# Reading an Antibody Interface on a Cupin Domain, One Swap at a Time

The target is an (S)-ureidoglycine aminohydrolase cupin domain-containing protein from Aureimonas, and the binder is an antibody Fv, a heavy-chain and a light-chain variable domain. Both structures and outcomes here are computed, not measured: each effect comes from comparing how a structure prediction model judged the interfaces. Whether any of these designs binds in reality is unknown.

Target sequence: MTMPIFNISDDIDLTPAMPAQGREGGSYRRQIWQDSTENGTIIAVWKAESGIYNYPGRDLEETFVVVEGEAIYSQADETPVTIGPGTIVSIAKGVPSRLEILSPFRKLATVIPKP

Starting design: VH: EVQLQESGPSLVKPSQTLSLTCSVTGDSITSDFWSWIRKFPGNKLEYMGYITRKGSTYYHPSLKSRISITRDTSKNQHYLQLSSVTTEDTATYYCANKHLQYWGEGTLVTVSA VL: DIVLTQSPATLSVTPGDSVSLSCRASQSVYRYLHWYQQKSHESPRLLIKYADELVSGIPSRFSGSGSGTDFTLSINSVETEDFGMYFCQQDWDLPSTFGGGTKLEIK

Predicted structure:
Amino acid sequence: MTMPIFNISDDIDLTPAMPAQGREGGSYRRQIWQDSTENGTIIAVWKAESGIYNYPGRDLEETFVVVEGEAIYSQADETPVTIGPGTIVSIAKGVPSRLEILSPFRKLATVIPKP
Amino acid sequence: EVQLQESGPSLVKPSQTLSLTCSVTGDSITSDFWSWIRKFPGNKLEYMGYITRKGSTYYHPSLKSRISITRDTSKNQHYLQLSSVTTEDTATYYCANKHLQYWGEGTLVTVSA
Amino acid sequence: DIVLTQSPATLSVTPGDSVSLSCRASQSVYRYLHWYQQKSHESPRLLIKYADELVSGIPSRFSGSGSGTDFTLSINSVETEDFGMYFCQQDWDLPSTFGGGTKLEIK
């Protein structure tokens, strides 16, 4: 079995994801890999155009690192902060979050669908 | 040091298109998102819409059929066009950045026969 | 659309008084609530962003508090240059909306 090797900077086949507020589209996602174990950990790339992306509290955990771009980011009632390349964010189960994407943005995410 | 200045006609007849220019100095318009806000008689403010760094736009739903926000990066200007105006479009029009940190001086536009 | 209700509509005070202005949202805007001052014949000026962050260059007598649906702008010891209109604005959801304003005037 050939080991999957992927460069995060590649412009790959992404499929539409959560739309930005007030329009159709705006973000795109590709699942790169999923562990076949009980918790089914997912590795995915998310790419977004400028816009606001509101996530309700989800029944999953997510950790992501910003690879490209800048955003204003907040969780729940926390004070919003600017994030950029190298920033690591961890989102606990049930915690709502918001990304206001300011420039072409790319993150690598690890998702645990059944924490 | 970022400064914004609106320009355009102060009187527009009903059914015509209102056209305003925002001139930006002190920074490139490609470094931020740019917006238009209007203030009606009686102190009601309305966020009309904005244009992104890549030229995509957002418009207030009530204006979507009549509004256009564009830009010219070589002139460092962005523009508002509002078609089919009525007297209800009489307001002071401001240009600003998206997060409303920088505001122009405002220009009163009266729509009257 | 998210409705912002400001109260009172008019607040008459003497310089030196401390005051609080209220803004209430029709649904949670979390901390995405900002405060502006507009004096006669001037453009609005951003005072407070994200509910409680004082903008650089704004006097420390201004402060903000709240989250979710209930927000307050406080002015400790009002000065004569503080009279004018005060607006709140949310940018949690599109369209971004403003409150109807509070007029701060001399008693």

Residues are numbered sequentially along each chain, not by an antibody numbering scheme.

## The site before any swap

In the starting model, the heavy chain covered one side of the site. Its F33 lay against target S50 and L102, and T52 also touched S50. R53 hydrogen-bonded through its side chain to the backbone of target L102, while K54 rested on target P104. In CDR-H3, K98 formed a salt bridge with target E100, and H99 hydrogen-bonded to the same glutamate.

The light chain covered the rest. Y30, R31, Y32 and Y50 reached the target's 76–80 loop, and Y32 also hydrogen-bonded to target S74 and R98. In CDR-L3, the backbones of D91 and W92 hydrogen-bonded to target R98, the W92 ring lay against target N54 and R98, D93 hydrogen-bonded to target Q21 and N54, and L94 touched Q21.

The site is therefore mixed: an acidic spot at E100, a basic one at R98, a proline at P80 and several polar residues. Each variant below changed the incumbent, meaning the best design so far.

## Light-chain Y50M

Y50 sits in CDR-L2, where its aromatic ring lay against target P80. This swap put a flexible, nonpolar methionine there.

The variant was expected to be a much weaker binder, so the incumbent stayed. The model gave no reliable placement for M50, leaving no new contacts to read. The likely reason is the loss of the aromatic ring, which suits a proline surface well.

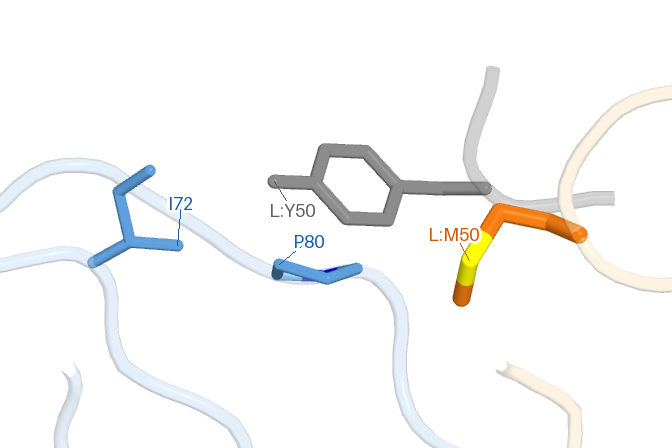
Light-chain Y50M, with the old side chain in gray, the new one in orange and target residues I72 and P80 in blue. In every panel, a dashed line is a polar contact in that particular model; the discussion ignores those that don't recur across predictions.

## Heavy-chain K98I

K98, in CDR-H3, paired its positive charge with the negative charge of target E100. Isoleucine is nonpolar and carries no charge.

The swap was predicted to be very harmful, and K98 was kept. I98 had no dependable position in the model. Losing the charge opposite E100 probably accounts for much of the drop.

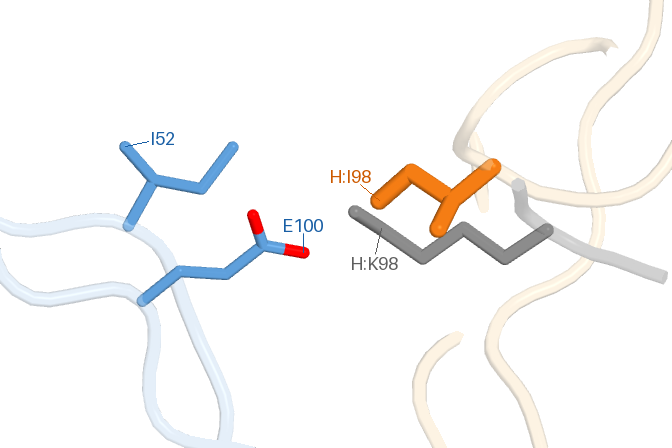
Heavy-chain K98I beside target residues I52 and E100.

## Light-chain Y50R/L94A

This variant paired a second swap at Y50, the residue against target P80, with one at L94 in CDR-L3, which touched target Q21. Arginine brought a positive charge, and alanine cut the leucine down to a stub.

Together they were predicted to impair binding severely, and neither was carried forward. Neither new residue was placed with confidence. Losing the ring at 50 and trimming the side chain at 94 could both have contributed, but the pair cannot be separated.

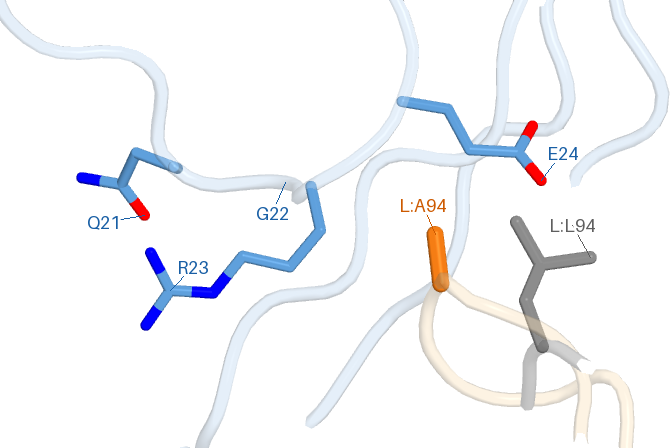
Light-chain L94A, from the Y50R/L94A variant, near target residues Q21, G22, R23 and E24.

## Heavy-chain R53T/H99N

R53, in CDR-H2, hydrogen-bonded to the backbone of target L102, and H99, in CDR-H3, hydrogen-bonded to target E100. Threonine and asparagine are both polar but smaller than the residues they replaced.

This was a far poorer predicted binder, and the incumbent held. The model was unsure where T53 and N99 sat. The shorter side chains may not reach the same partners, though the result doesn't show which swap mattered more.

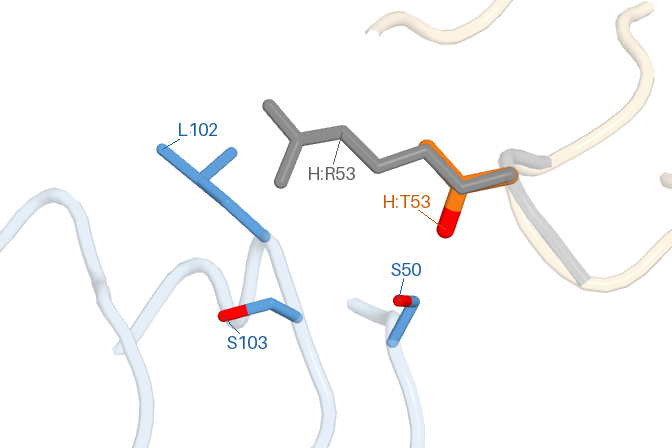
Heavy-chain R53T, from the R53T/H99N variant, laid onto the earlier design's pose near target residues S50, L102 and S103.

## Light-chain D91H

D91, in CDR-L3, met target R98 through a backbone hydrogen bond, not through its acidic side chain. Histidine replaced that side chain with an aromatic ring.

The swap was predicted to be harmless, with no clear gain, so D91 stayed. H91 kept the backbone hydrogen bond to R98, and light-chain Y30 gained contact with target P96. The preserved backbone bond may explain why so little changed.

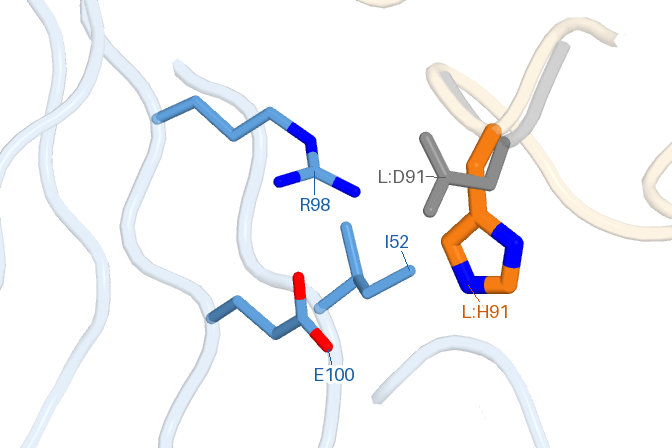
Light-chain D91H near target residues I52, R98 and E100.

## Light-chain Y50F/D93Y

Here Y50, against target P80, became phenylalanine, which keeps the ring but drops the hydroxyl. Alongside it, D93, which hydrogen-bonded to target Q21 and N54, became a bulkier, uncharged tyrosine.

The variant was expected to be a much weaker binder and was set aside. Neither replacement had a trustworthy position. The bulk and lost charge at 93 are plausible causes, but the missing hydroxyl at 50 can't be excluded.

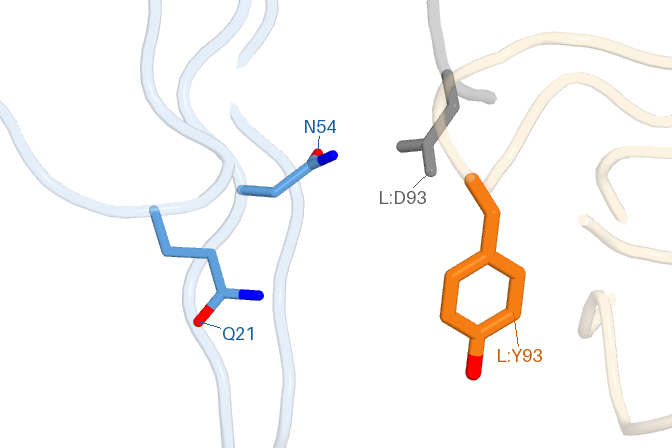
Light-chain D93Y, from the Y50F/D93Y variant, near target residues Q21 and N54.

## Heavy-chain K54S/H99Y

K54, in CDR-H2, rested on target P104, while H99 hydrogen-bonded to target E100. Serine is much shorter than lysine; tyrosine is larger than histidine and still able to hydrogen-bond.

The pair was predicted to impair binding, and the incumbent remained. No firm contacts could be assigned to S54 or Y99. Lost reach at 54 or added size at 99 might be responsible, and the two can't be told apart.

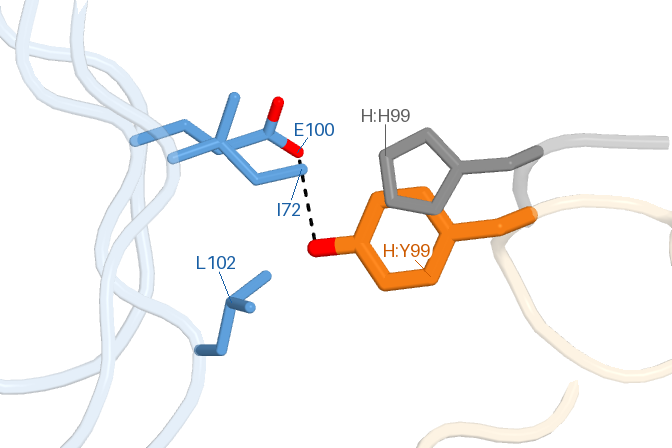
Heavy-chain H99Y, from the K54S/H99Y variant, near target residues I72, E100 and L102.

## Heavy-chain K98R

This swap returned to K98 and its salt bridge with target E100. Arginine keeps the positive charge but spreads it over a broader, flatter group.

The variant was a better predicted binder and became the new incumbent. R98 held the salt bridge to E100, even though light-chain D91 now lay near that glutamate, an unfavorable pairing of like charges. Arginine's broader charged group may suit E100 better than lysine's.

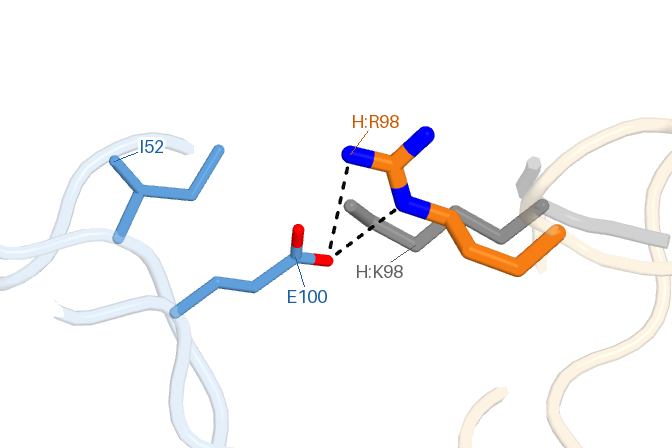
Heavy-chain K98R near target residues I52 and E100.

## Heavy-chain R98Y/light-chain Y50T

Heavy-chain R98 now made the salt bridge to target E100, and light-chain Y50 still lay against target P80. Tyrosine took the first position and threonine, small and non-aromatic, the second.

Together they were predicted to be harmful, so R98 and Y50 stayed. Y98 touched E100 and hydrogen-bonded to it, and T50 still reached P80. Light-chain Y30 gained P96, while heavy-chain H99 lost contact with target I72; D91 no longer crowded E100. Swapping a salt bridge for a neutral hydrogen bond may be part of the cost, but T50 could share it.

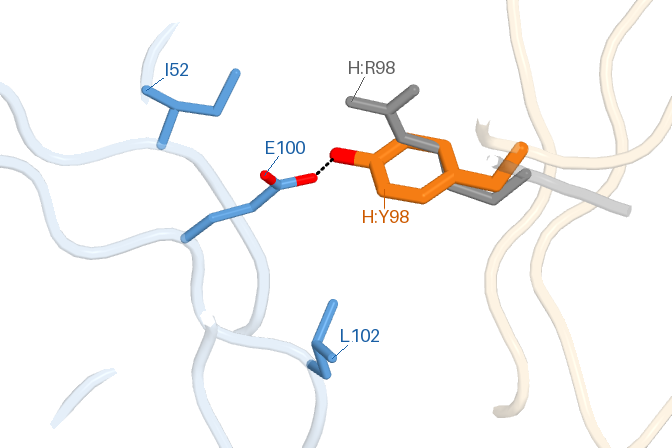
Heavy-chain R98Y, from the variant that also carried light-chain Y50T, near target residues I52, E100 and L102.

## Light-chain Y32V

Y32, in CDR-L1, hydrogen-bonded to target S74 and lay against S74, P80 and R98. Valine is smaller and has neither ring nor hydroxyl.

The variant was expected to be a much weaker binder, and Y32 was retained. V32 was not confidently placed. A valine cannot make tyrosine's side-chain hydrogen bond or cover as much surface, which probably explains the large loss.

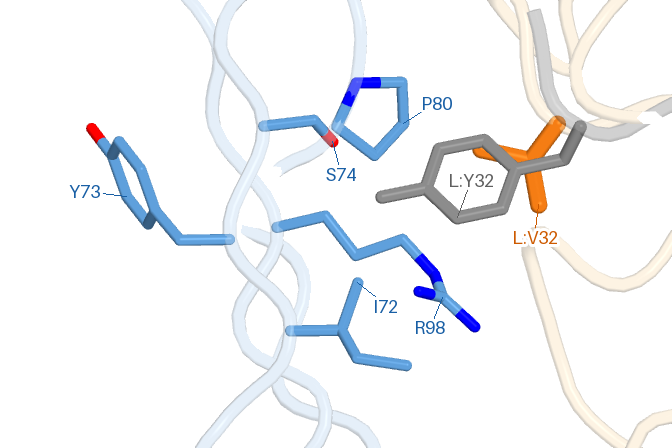
Light-chain Y32V near target residues I72, Y73, S74, P80 and R98.

## Heavy-chain R98W

R98 was again the residue changed, with its salt bridge to target E100. Tryptophan offered a large aromatic surface but no charge.

This was a far poorer predicted binder, leaving R98 in place. The model did not settle on a position for W98. As with isoleucine, the missing positive charge is the likeliest reason.

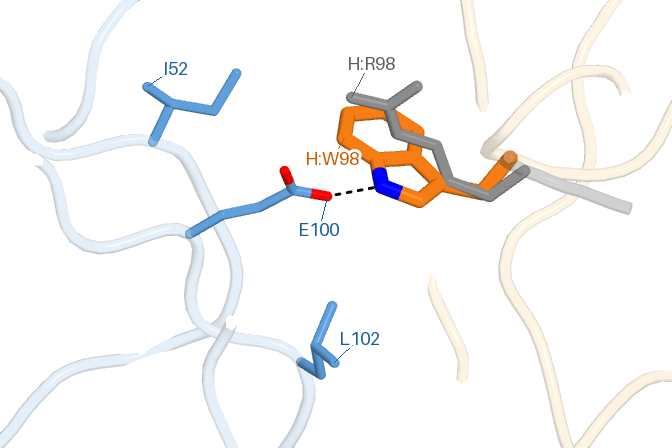
Heavy-chain R98W near target residues I52, E100 and L102.

## Heavy-chain Y58F

Y58, in CDR-H2, lay against target G22 in the incumbent. Phenylalanine differs from it only by lacking the hydroxyl.

The swap was predicted to make next to no difference, and Y58 was kept. F58 held no lasting contact with the target, and light-chain D93 lost its hydrogen bond to Q21. Contact with G22 may simply have contributed little.

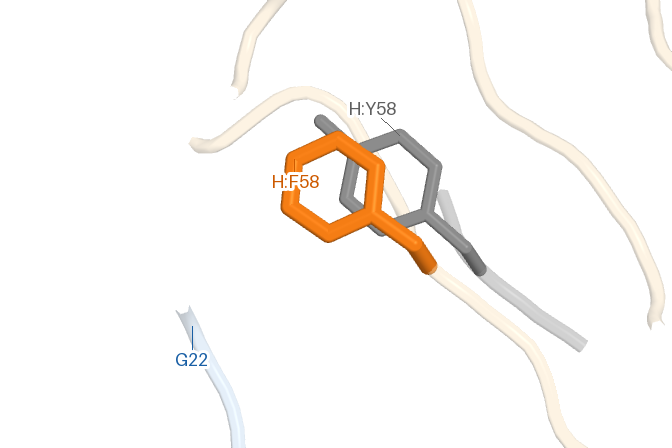
Heavy-chain Y58F near target residue G22.

## Light-chain W92Y

W92, in CDR-L3, lay against target N54 and R98, and its backbone hydrogen-bonded to R98. Tyrosine is a smaller aromatic residue with a hydroxyl.

The variant was predicted to improve binding and took over as the incumbent. Y92 kept all of those contacts. Heavy-chain R98 now came near target R98, a like-charge pairing that would not itself help. The smaller ring may simply fit better here.

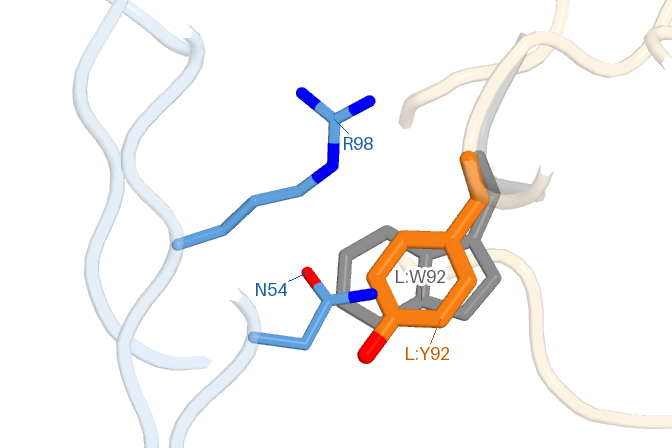
Light-chain W92Y near target residues N54 and R98.

## Light-chain Y92F

This swap removed the hydroxyl from Y92, which still touched target N54 and R98 and used its backbone to hydrogen-bond to R98.

Predicted binding was about level, so Y92 stayed. F92 reproduced the same contacts. The ring, rather than the hydroxyl, therefore seems to be what counts here.

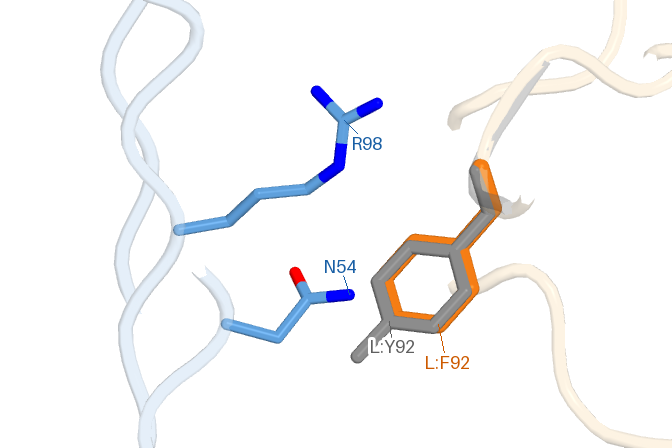
Light-chain Y92F near target residues N54 and R98.

## Light-chain Y30H

Y30, in CDR-L1, lay against target A76. Histidine is a smaller ring with more polar character.

The swap was predicted to be neutral and was not carried forward. H30's side chain hydrogen-bonded to the backbone of A76 and to D77, while light-chain Y92 lost contact with N54. The new polar contacts may have been offset by that loss.

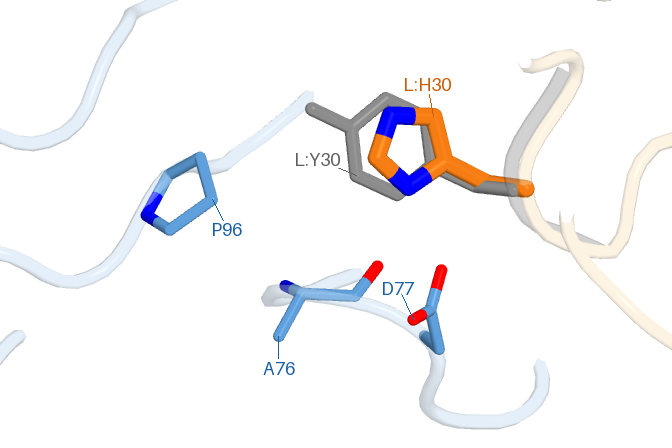
Light-chain Y30H near target residues A76, D77 and P96.

## Heavy-chain T52D/light-chain V55E

Heavy-chain T52, in CDR-H2, touched target S50; light-chain V55, in CDR-L2, had no lasting contact with the target. Both became acidic.

The pair was a better predicted binder and became the incumbent. D52 formed a salt bridge with target R23 and hydrogen-bonded to S50, while E55 still made no steady contact. Light-chain Y30 gained D77 and P96, and S67 gained D77; heavy-chain R53 lost a salt bridge with E70. The charge pairing at R23 is a plausible source of the gain, but E55's share was never isolated.

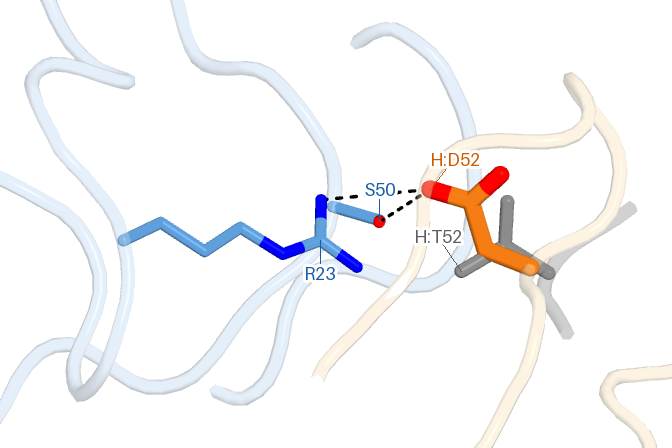
Heavy-chain T52D, from the variant that also carried light-chain V55E, near target residues R23 and S50.

## Light-chain Y50E

Y50 still lay against target P80. Glutamate replaced its ring with a negatively charged chain.

The variant was expected to be a weaker binder, so the incumbent held. E50 still touched P80, but light-chain R31 lost its hydrogen bond to T79 and S67 lost D77. Heavy-chain R53 regained its salt bridge with E70, evidently without making up the difference. A charged group is probably a poorer match for proline than an aromatic ring.

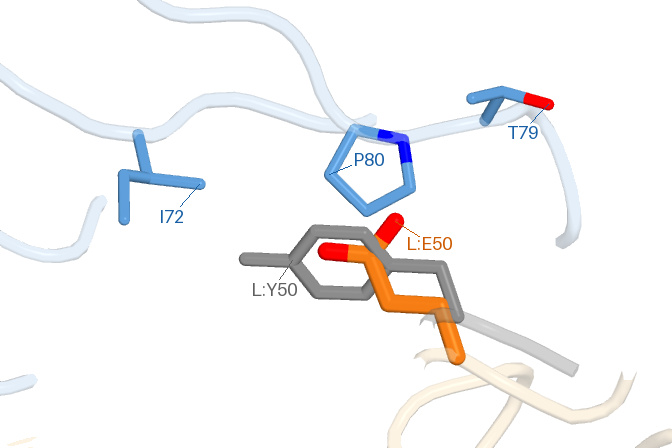
Light-chain Y50E near target residues I72, T79 and P80.

## Light-chain D91Q

D91's backbone hydrogen-bonded to target R98, while its acidic side chain lay near the like-charged E100. Glutamine removed the charge.

The swap was predicted to impair binding, and D91 remained. Q91 kept the backbone bond and relieved the like-charge pairing. Heavy-chain R53 regained E70, and heavy-chain R98 moved clear of target R98, but Y30 lost P96 and S67 lost D77. These mixed changes don't clearly explain the result.

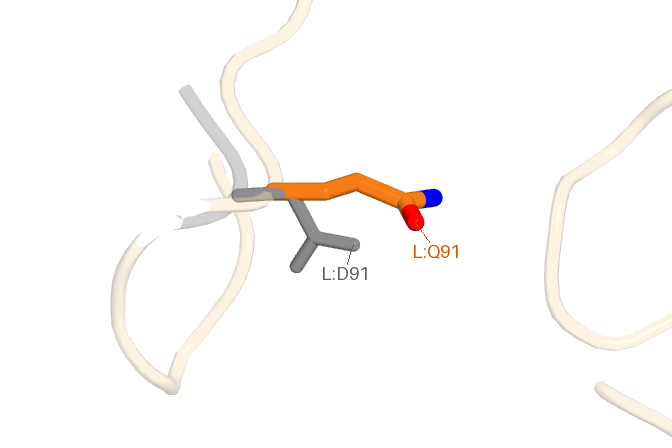
Light-chain D91Q, with no target residue close enough to be drawn.

## The best design

The best design carries heavy-chain T52D and K98R with light-chain V55E and W92Y. It is predicted to be a far stronger binder than the starting design.

Final design: VH: EVQLQESGPSLVKPSQTLSLTCSVTGDSITSDFWSWIRKFPGNKLEYMGYIDRKGSTYYHPSLKSRISITRDTSKNQHYLQLSSVTTEDTATYYCANRHLQYWGEGTLVTVSA VL: DIVLTQSPATLSVTPGDSVSLSCRASQSVYRYLHWYQQKSHESPRLLIKYADELESGIPSRFSGSGSGTDFTLSINSVETEDFGMYFCQQDYDLPSTFGGGTKLEIK

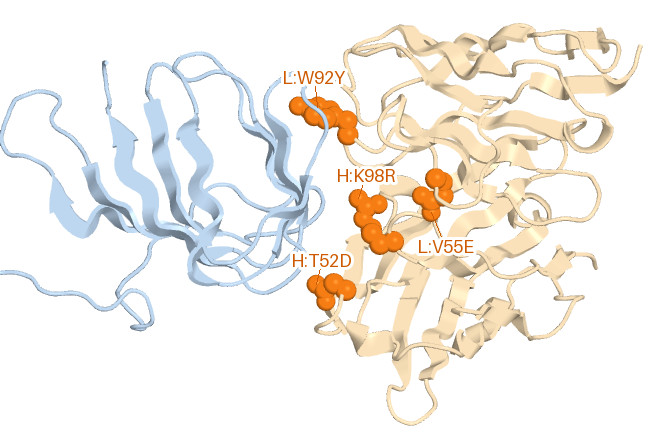
The whole final complex, with the target in pale blue, the binder in pale orange and the side chains that differ from the start as orange spheres.

## What this target wants from a binder

The predictions favor a positive charge at heavy-chain 98, facing target E100. Arginine did better than lysine; isoleucine and tryptophan did far worse. Tyrosine was also poorer, though it was tested alongside Y50T.

At heavy-chain 52, an acidic residue looks promising because it can pair with target R23, but its benefit remains tied to V55E.

On the light chain, the predictions favor keeping tyrosine at 50, against P80, and at 32, where it meets S74, P80 and R98. Methionine and glutamate were each unfavorable at 50, as was valine at 32. At 92, a mid-sized aromatic is favored: tyrosine outperformed tryptophan, and phenylalanine matched tyrosine.

Some positions appear more tolerant. Y30H and Y58F changed little. Position 91 took histidine without harm in an earlier incumbent, but glutamine was unfavorable in a later one, so its rule is unclear.

Caution is warranted at heavy-chain 53, 54 and 99 and light-chain 93 and 94. Swaps there went badly, but always in pairs, so no single one can be blamed. Above all, the predictions advise against giving up the charge facing E100 or the tyrosines at light-chain 32 and 50.